The target is a MAPEG family protein from Pseudomonadota, and the problem it poses is mostly one of grease. MAPEG proteins are integral membrane proteins, and the surface in play here is built almost entirely from helices lined with leucine, alanine, valine and aromatic side chains. A binder has to cover that surface with nonpolar groups of the right size, yet one end of the site carries arginines, whose positive charge calls for something different. The binder is a minibinder of 77 residues, two helices joined by an acidic stretch.

Target sequence: MTITPFYAALVALVYVYLSLRVINTRRSERVGLGDGDNRTLRRAIRAHGNCGEYAPMALLLIAFAEMQGAQVWLIHALGLMLLAGRVAHASGFGREPERMNLRVAGMRLTIATIVAGSLSNLTITLGAWAG

Starting binder sequence: QTEKEIKIALKENKAVLKVLKKLRKFIKKLIREFEDDDDDDDDEEIMLVILKIALAVAEEMIKEAEEEIKELEKKLE

Every structure and every outcome described here is computed; nothing has been measured at the bench.

In the starting model, the binder's first helix lays V16, L23, F26, L30 and F34 along the target, reaching from W73 past M81 and A88 to S91. Near its end, E33 and D37 form salt bridges with the target's R99 and R95. The second helix runs back along the target through D43, M47, I50, L51, I53, V57 and M61, from Y17 down to F6 and W73. Each candidate below alters the best design so far, which at the outset is this one.

The first candidate carries I53T. I53 sits midway along the second helix and packs against the target's L10. The replacement trades a purely nonpolar side chain for a smaller one with a hydroxyl. For I53T, predicted binding to the target is steady, and the best design so far stays as it is. T53 now rests on F6 instead of L10. Threonine keeps a methyl group, which may be enough to hold a nonpolar contact here.

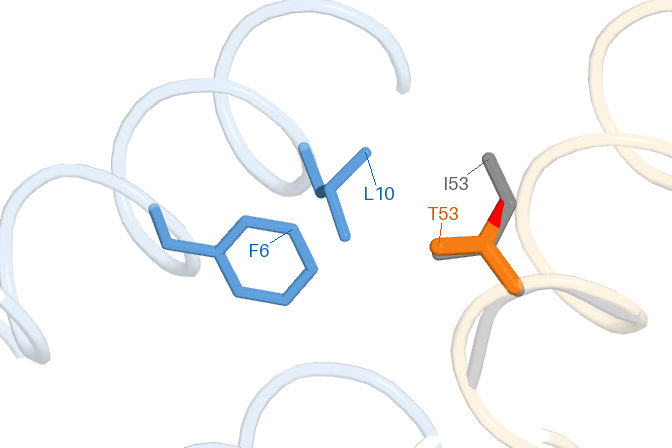
Close-up of I53T, with target residues F6 and L10 drawn. Throughout, dashed lines are the polar contacts of just the one model drawn; the text counts only contacts that most of the models share.

The next candidate carries I50E, one turn earlier on the second helix. I50 packs against L13 and L83 of the target, and the replacement puts a negative charge in its place. With I50E, the binder likely ranks below the best design so far, so the replacement is not kept. E50 leans on L10 instead, I53 loses its own contact with L10, and at the far end of the binder N13 gains a hydrogen bond to the target's W73. The probable cost is that of placing a charged group among leucines that offer it no partner.

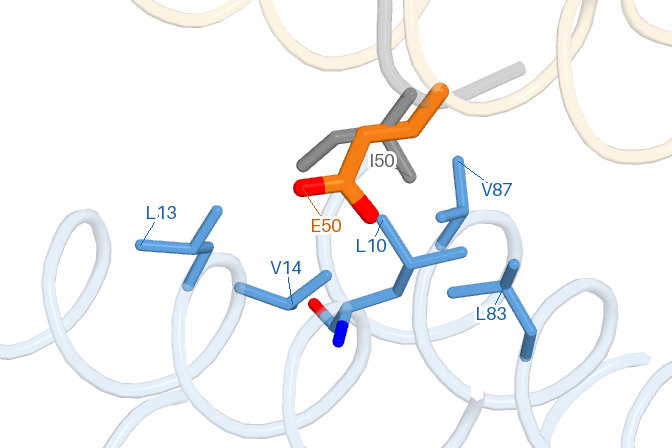
Close-up of I50E, with target residues L10, L13, V14, L83 and V87 drawn.

The same position is tried again with I50V. The starting point is still I50 against L13 and L83, but this replacement stays nonpolar and only trims the side chain. The I50V change seems to do nothing to predicted binding, and the starting design remains the one to beat. V50 keeps L13 and L83 and also meets L10. Set beside I50E, this suggests that nonpolar character matters more at position 50 than the exact size of the side chain.

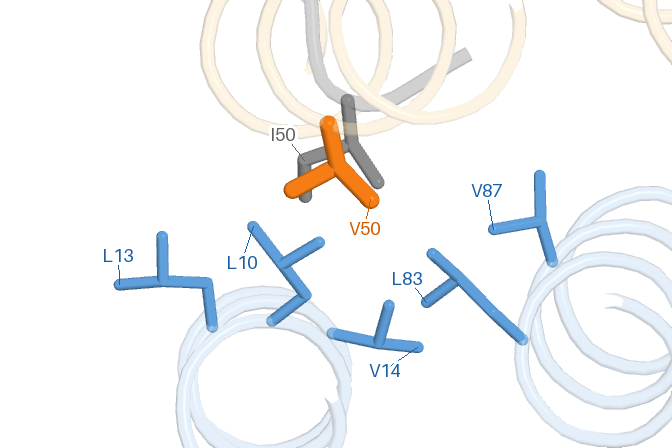
Close-up of I50V, with target residues L10, L13, V14, L83 and V87 drawn.

V57I comes next, two turns further along the second helix. V57 packs against the target's F6 and L80, and isoleucine adds one carbon to it. If the binder takes on V57I, its engagement with the target will likely be preserved, no better and no worse, and V57 stays. I57 holds F6 and L80 and reaches Y7 as well, while I53 lets go of L10. The gain and the loss may roughly cancel.

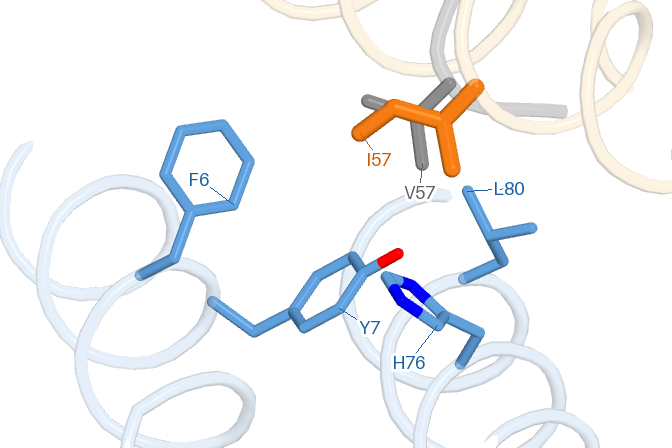
Close-up of V57I, with target residues F6, Y7, H76 and L80 drawn.

A54G concerns a small residue on the same helix. A54 makes only glancing contact with L80 and L83 of the target, and glycine removes its single methyl group. Under A54G, the predicted affinity of this binder does not move, and alanine is retained. G54 makes the same glancing contacts. Glycine usually loosens a helix, but no penalty shows here; with so little side chain involved, the interface itself has little to lose.

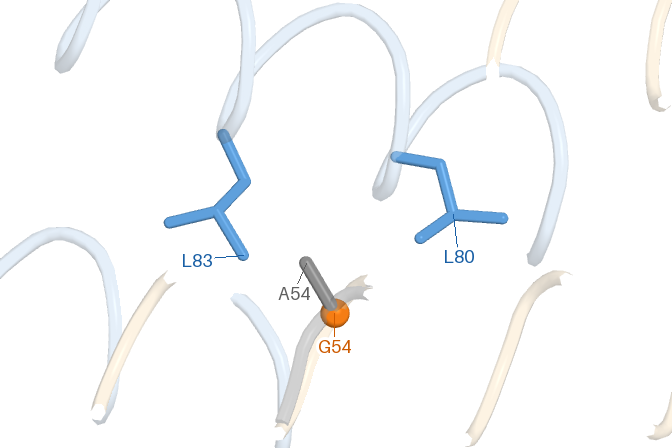
Close-up of A54G, with target residues L80 and L83 drawn.

L23W returns to the first helix. L23 lies near its middle and packs against the target's M81. The replacement is the largest side chain available, nonpolar over most of its surface. For L23W, predicted binding is much lower, and the candidate is dropped. The model no longer places the binder on the target with any confidence, so there are no new contacts to read. Tryptophan is probably too bulky for the space that leucine occupies.

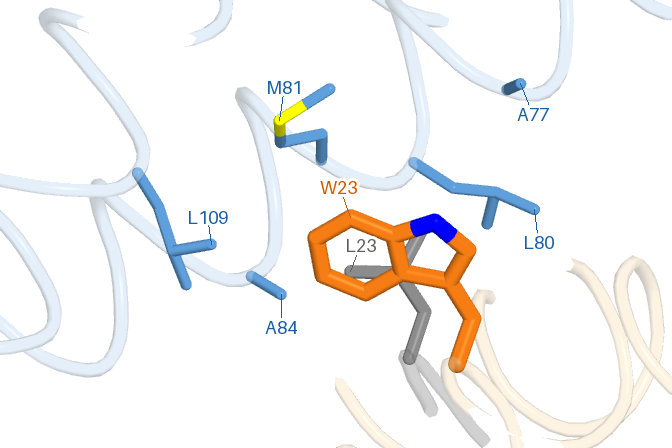
Close-up of L23W, with target residues A77, L80, M81, A84 and L109 drawn.

A58Y also adds an aromatic ring, this time on the second helix. A58 only grazes the target's L80, and tyrosine is far larger than alanine. With A58Y, the binder likely ranks far below the best design so far, which again goes unchanged. Here too the predicted complex loses its definition, and no contact can be assigned to Y58. A small residue that lies close to the target without pressing on it may mark a place with no room for a large one.

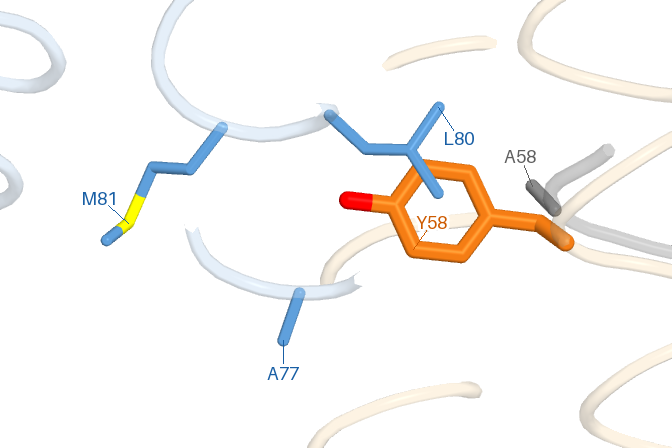
Close-up of A58Y, with target residues A77, L80 and M81 drawn.

Position 23 is tried once more, with L23M. As before, L23 packs against M81. Methionine is about as greasy as leucine but longer, unbranched and more flexible. The L23M change seems to help, by prediction, and it is carried forward: the best design so far now has M23. That residue keeps M81 and adds L109. Elsewhere V16 gains L74 and N13 gains a hydrogen bond to Q71, while I53 loses L10. A slim, flexible chain probably fits where the broad tryptophan does not.

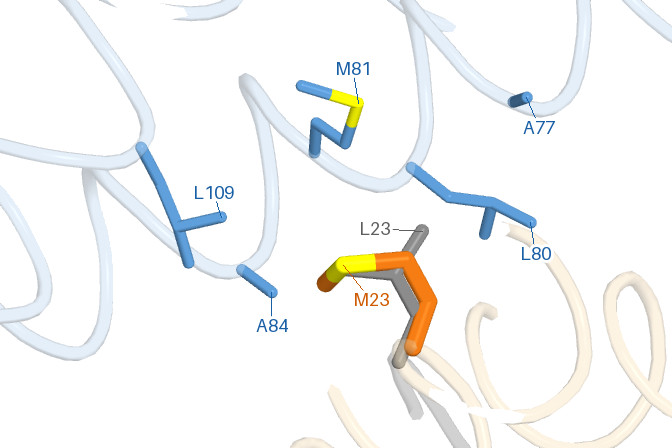
Close-up of L23M, with target residues A77, L80, M81, A84 and L109 drawn.

I46L, built on the M23 design, lies near the start of the second helix. I46 has no lasting contact with the target, and leucine is the same size with its branch in a different place. If the binder takes on I46L, its engagement with the target will likely be preserved, and I46 stays. L46 just brushes L13 and Y17. Contact that slight would not be expected to shift the prediction much.

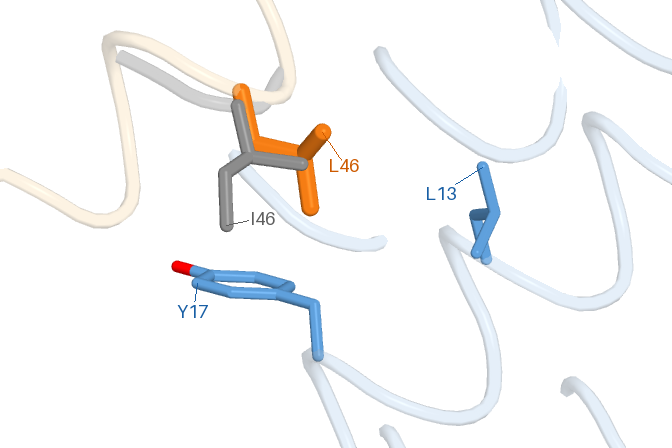
Close-up of I46L, with target residues L13 and Y17 drawn.

L20F falls on the first helix, one turn before M23. In the M23 design, L20 packs against the target's A77. Phenylalanine is larger, flat and aromatic. Under L20F, the predicted affinity of this binder moves upward, and the best design so far now carries both F20 and M23. F20 covers W73, H76, A77 and L80. Around it, M23 picks up L80 but gives up L109, I53 recovers L10, and the newer contacts of N13 and V16 disappear. The likeliest reason is the wider nonpolar surface that the ring offers to a patch with aromatic residues of its own.

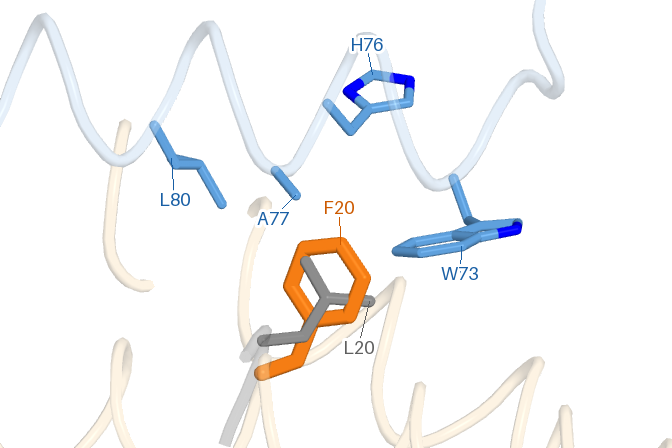
Close-up of L20F, with target residues W73, H76, A77 and L80 drawn.

F34P moves toward the end of the first helix. F34 packs against V87 and S91 of the target, and the replacement is proline, a smaller residue that fits poorly inside a helix. For F34P, predicted binding is lower, and F34 is retained. P34 has no lasting contact with the target, and two salt bridges vanish along with the ring: E33 with R99 and E44 with R95. Losing the aromatic side chain and disturbing the helix could both contribute, and this candidate cannot separate them.

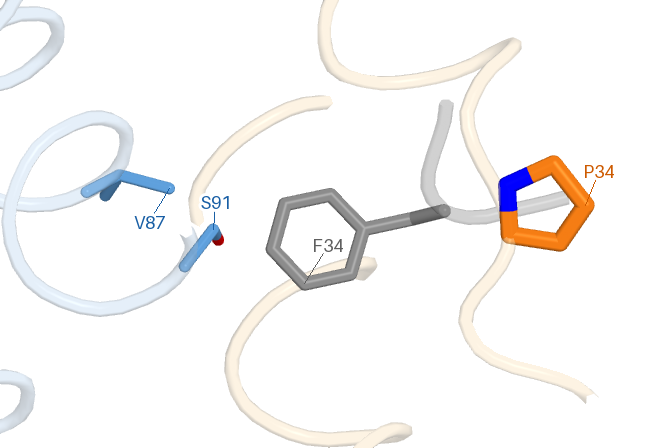
Close-up of F34P, with target residues V87 and S91 drawn.

E12Q sits early on the first helix, where E12 touches nothing on the target. The replacement removes a negative charge and keeps nearly the same shape. With E12Q, the binder likely ranks alongside the best design so far, and E12 stays. Q12 touches nothing either. The model also loses the salt bridges from E33 to R99 and from D37 to R95, far along the helix from the replacement, and the contacts do not explain why.

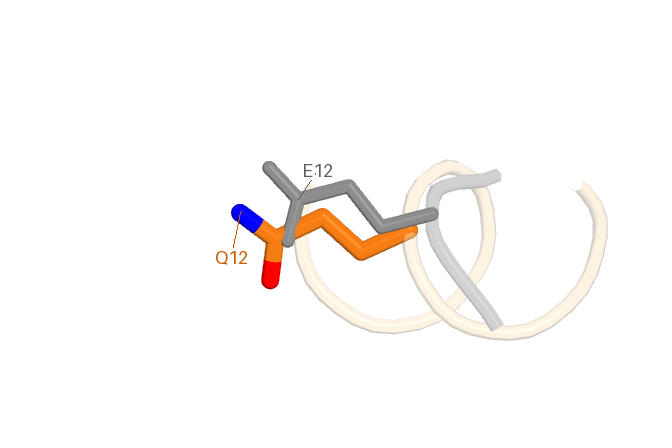
Close-up of E12Q, with no target residue near enough to be drawn.

D36E lies close to those two acids, though D36 itself has no lasting contact with the target. Glutamate keeps the charge and is one carbon longer. The D36E change seems to do nothing to predicted binding, and D36 remains. E36 finds no partner on the target, so the extra length appears to bring nothing within reach.

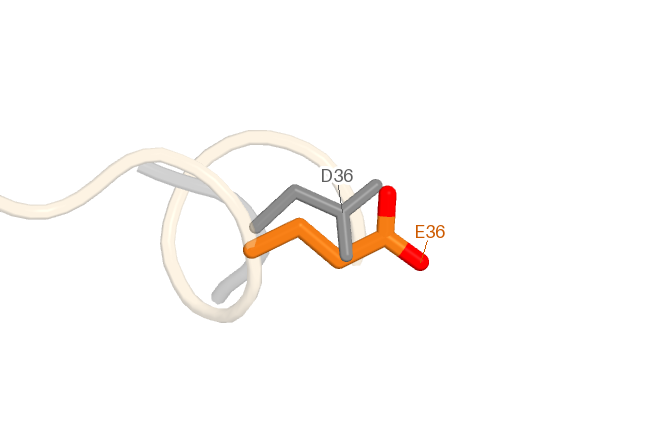
Close-up of D36E, with no target residue near enough to be drawn.

D37Q tests a residue with more to lose. In the best design so far, D37 packs against the target's R95 and forms salt bridges with both R95 and R99. Glutamine is longer and polar but uncharged. If the binder takes on D37Q, its engagement with the target will likely be preserved, and D37 is left in place. Q37 merely grazes R95, and the salt bridge from E44 to R95 goes too. Salt bridges on an exposed surface often contribute little, since water also satisfies the charges, and that may be the case here.

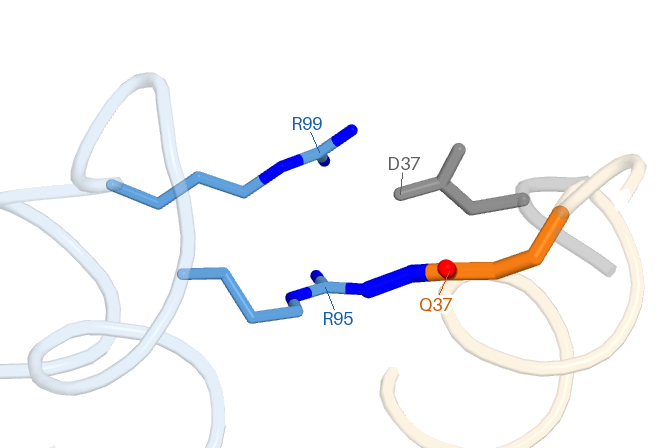
Close-up of D37Q, with target residues R95 and R99 drawn.

E44K reverses a charge at the start of the second helix. E44 forms a salt bridge with the target's R95, and lysine would set a positive charge near a positive one. Under E44K, the predicted affinity of this binder does not move, and E44 is kept. K44 has no lasting contact with the target, while I50 gains V14. Lysine's long, flexible chain may simply point into water, away from the arginine.

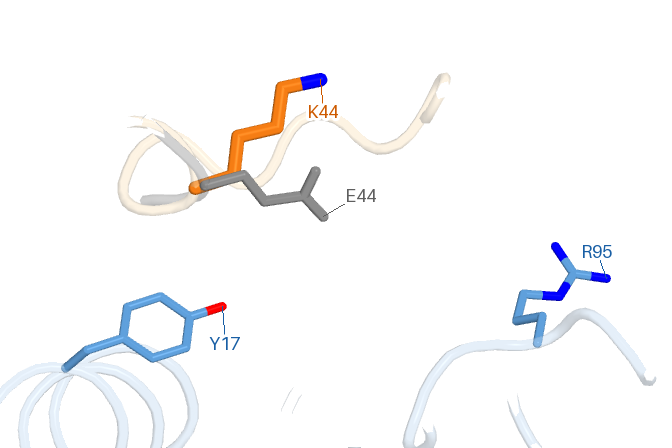
Close-up of E44K, with target residues Y17 and R95 drawn.

E33I replaces an acid with a greasy residue. E33 forms a salt bridge with the target's R99, accompanied by a hydrogen bond from its backbone, and also packs against L102. For E33I, predicted binding is steady, and E33 stays in the design. I33 keeps L102 but loses both links to R99; D37 loses R95, and L30 loses A84. The retained nonpolar contact may help to offset the missing charge pair.

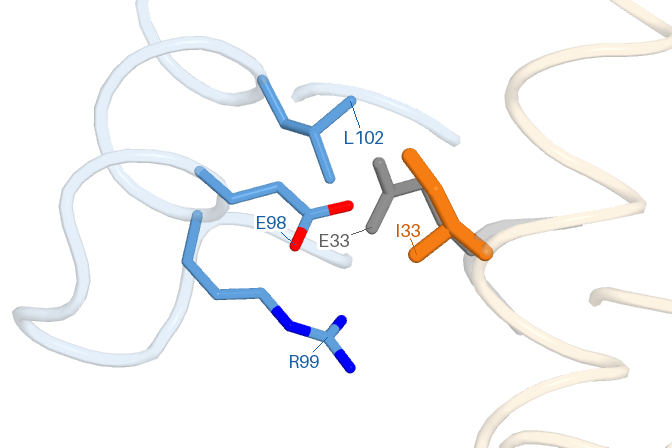
Close-up of E33I, with target residues E98, R99 and L102 drawn.

The best design overall is therefore the starting binder with L23M and L20F, and it is predicted to rank far above the design it came from.

Final binder sequence: QTEKEIKIALKENKAVLKVFKKMRKFIKKLIREFEDDDDDDDDEEIMLVILKIALAVAEEMIKEAEEEIKELEKKLE

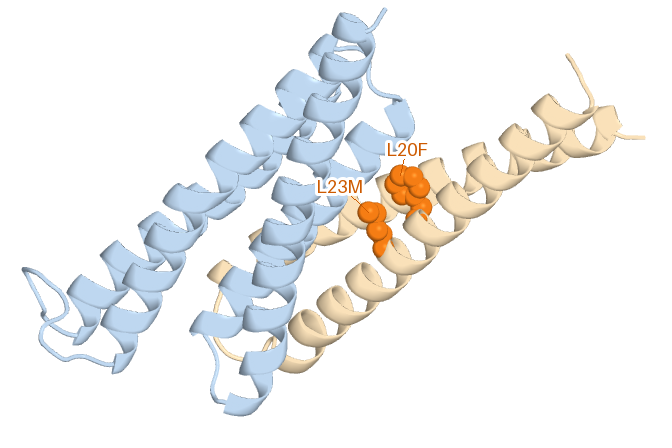
The whole final complex, with the target in pale blue, the binder in pale orange and the side chains that differ from the start as orange spheres.

What the predictions favor is a binder that meets this target with fitted nonpolar side chains. On the first helix, position 20 favors a phenylalanine over W73, H76, A77 and L80, and position 23 favors methionine over leucine, with tryptophan to be avoided. F26 and L30 fill out the same face but are never varied, so their importance is inferred from contacts alone. Position 34 favors phenylalanine over proline, though whether the ring or the intact helix matters more stays open.

On the second helix, position 50 needs a nonpolar side chain, and valine serves as well as isoleucine; a negative charge there is best avoided. Position 57 accepts valine or isoleucine, and position 53 tolerates threonine. Position 54 accepts alanine or glycine, while position 58 should stay small, since tyrosine is predicted to be very costly. Around R95 and R99, acids at 33, 37 and 44 make reasonable partners, yet replacing any one of them leaves the prediction level. They look like optional additions to an interface carried mainly by its greasy contacts, although removing all three together is untested.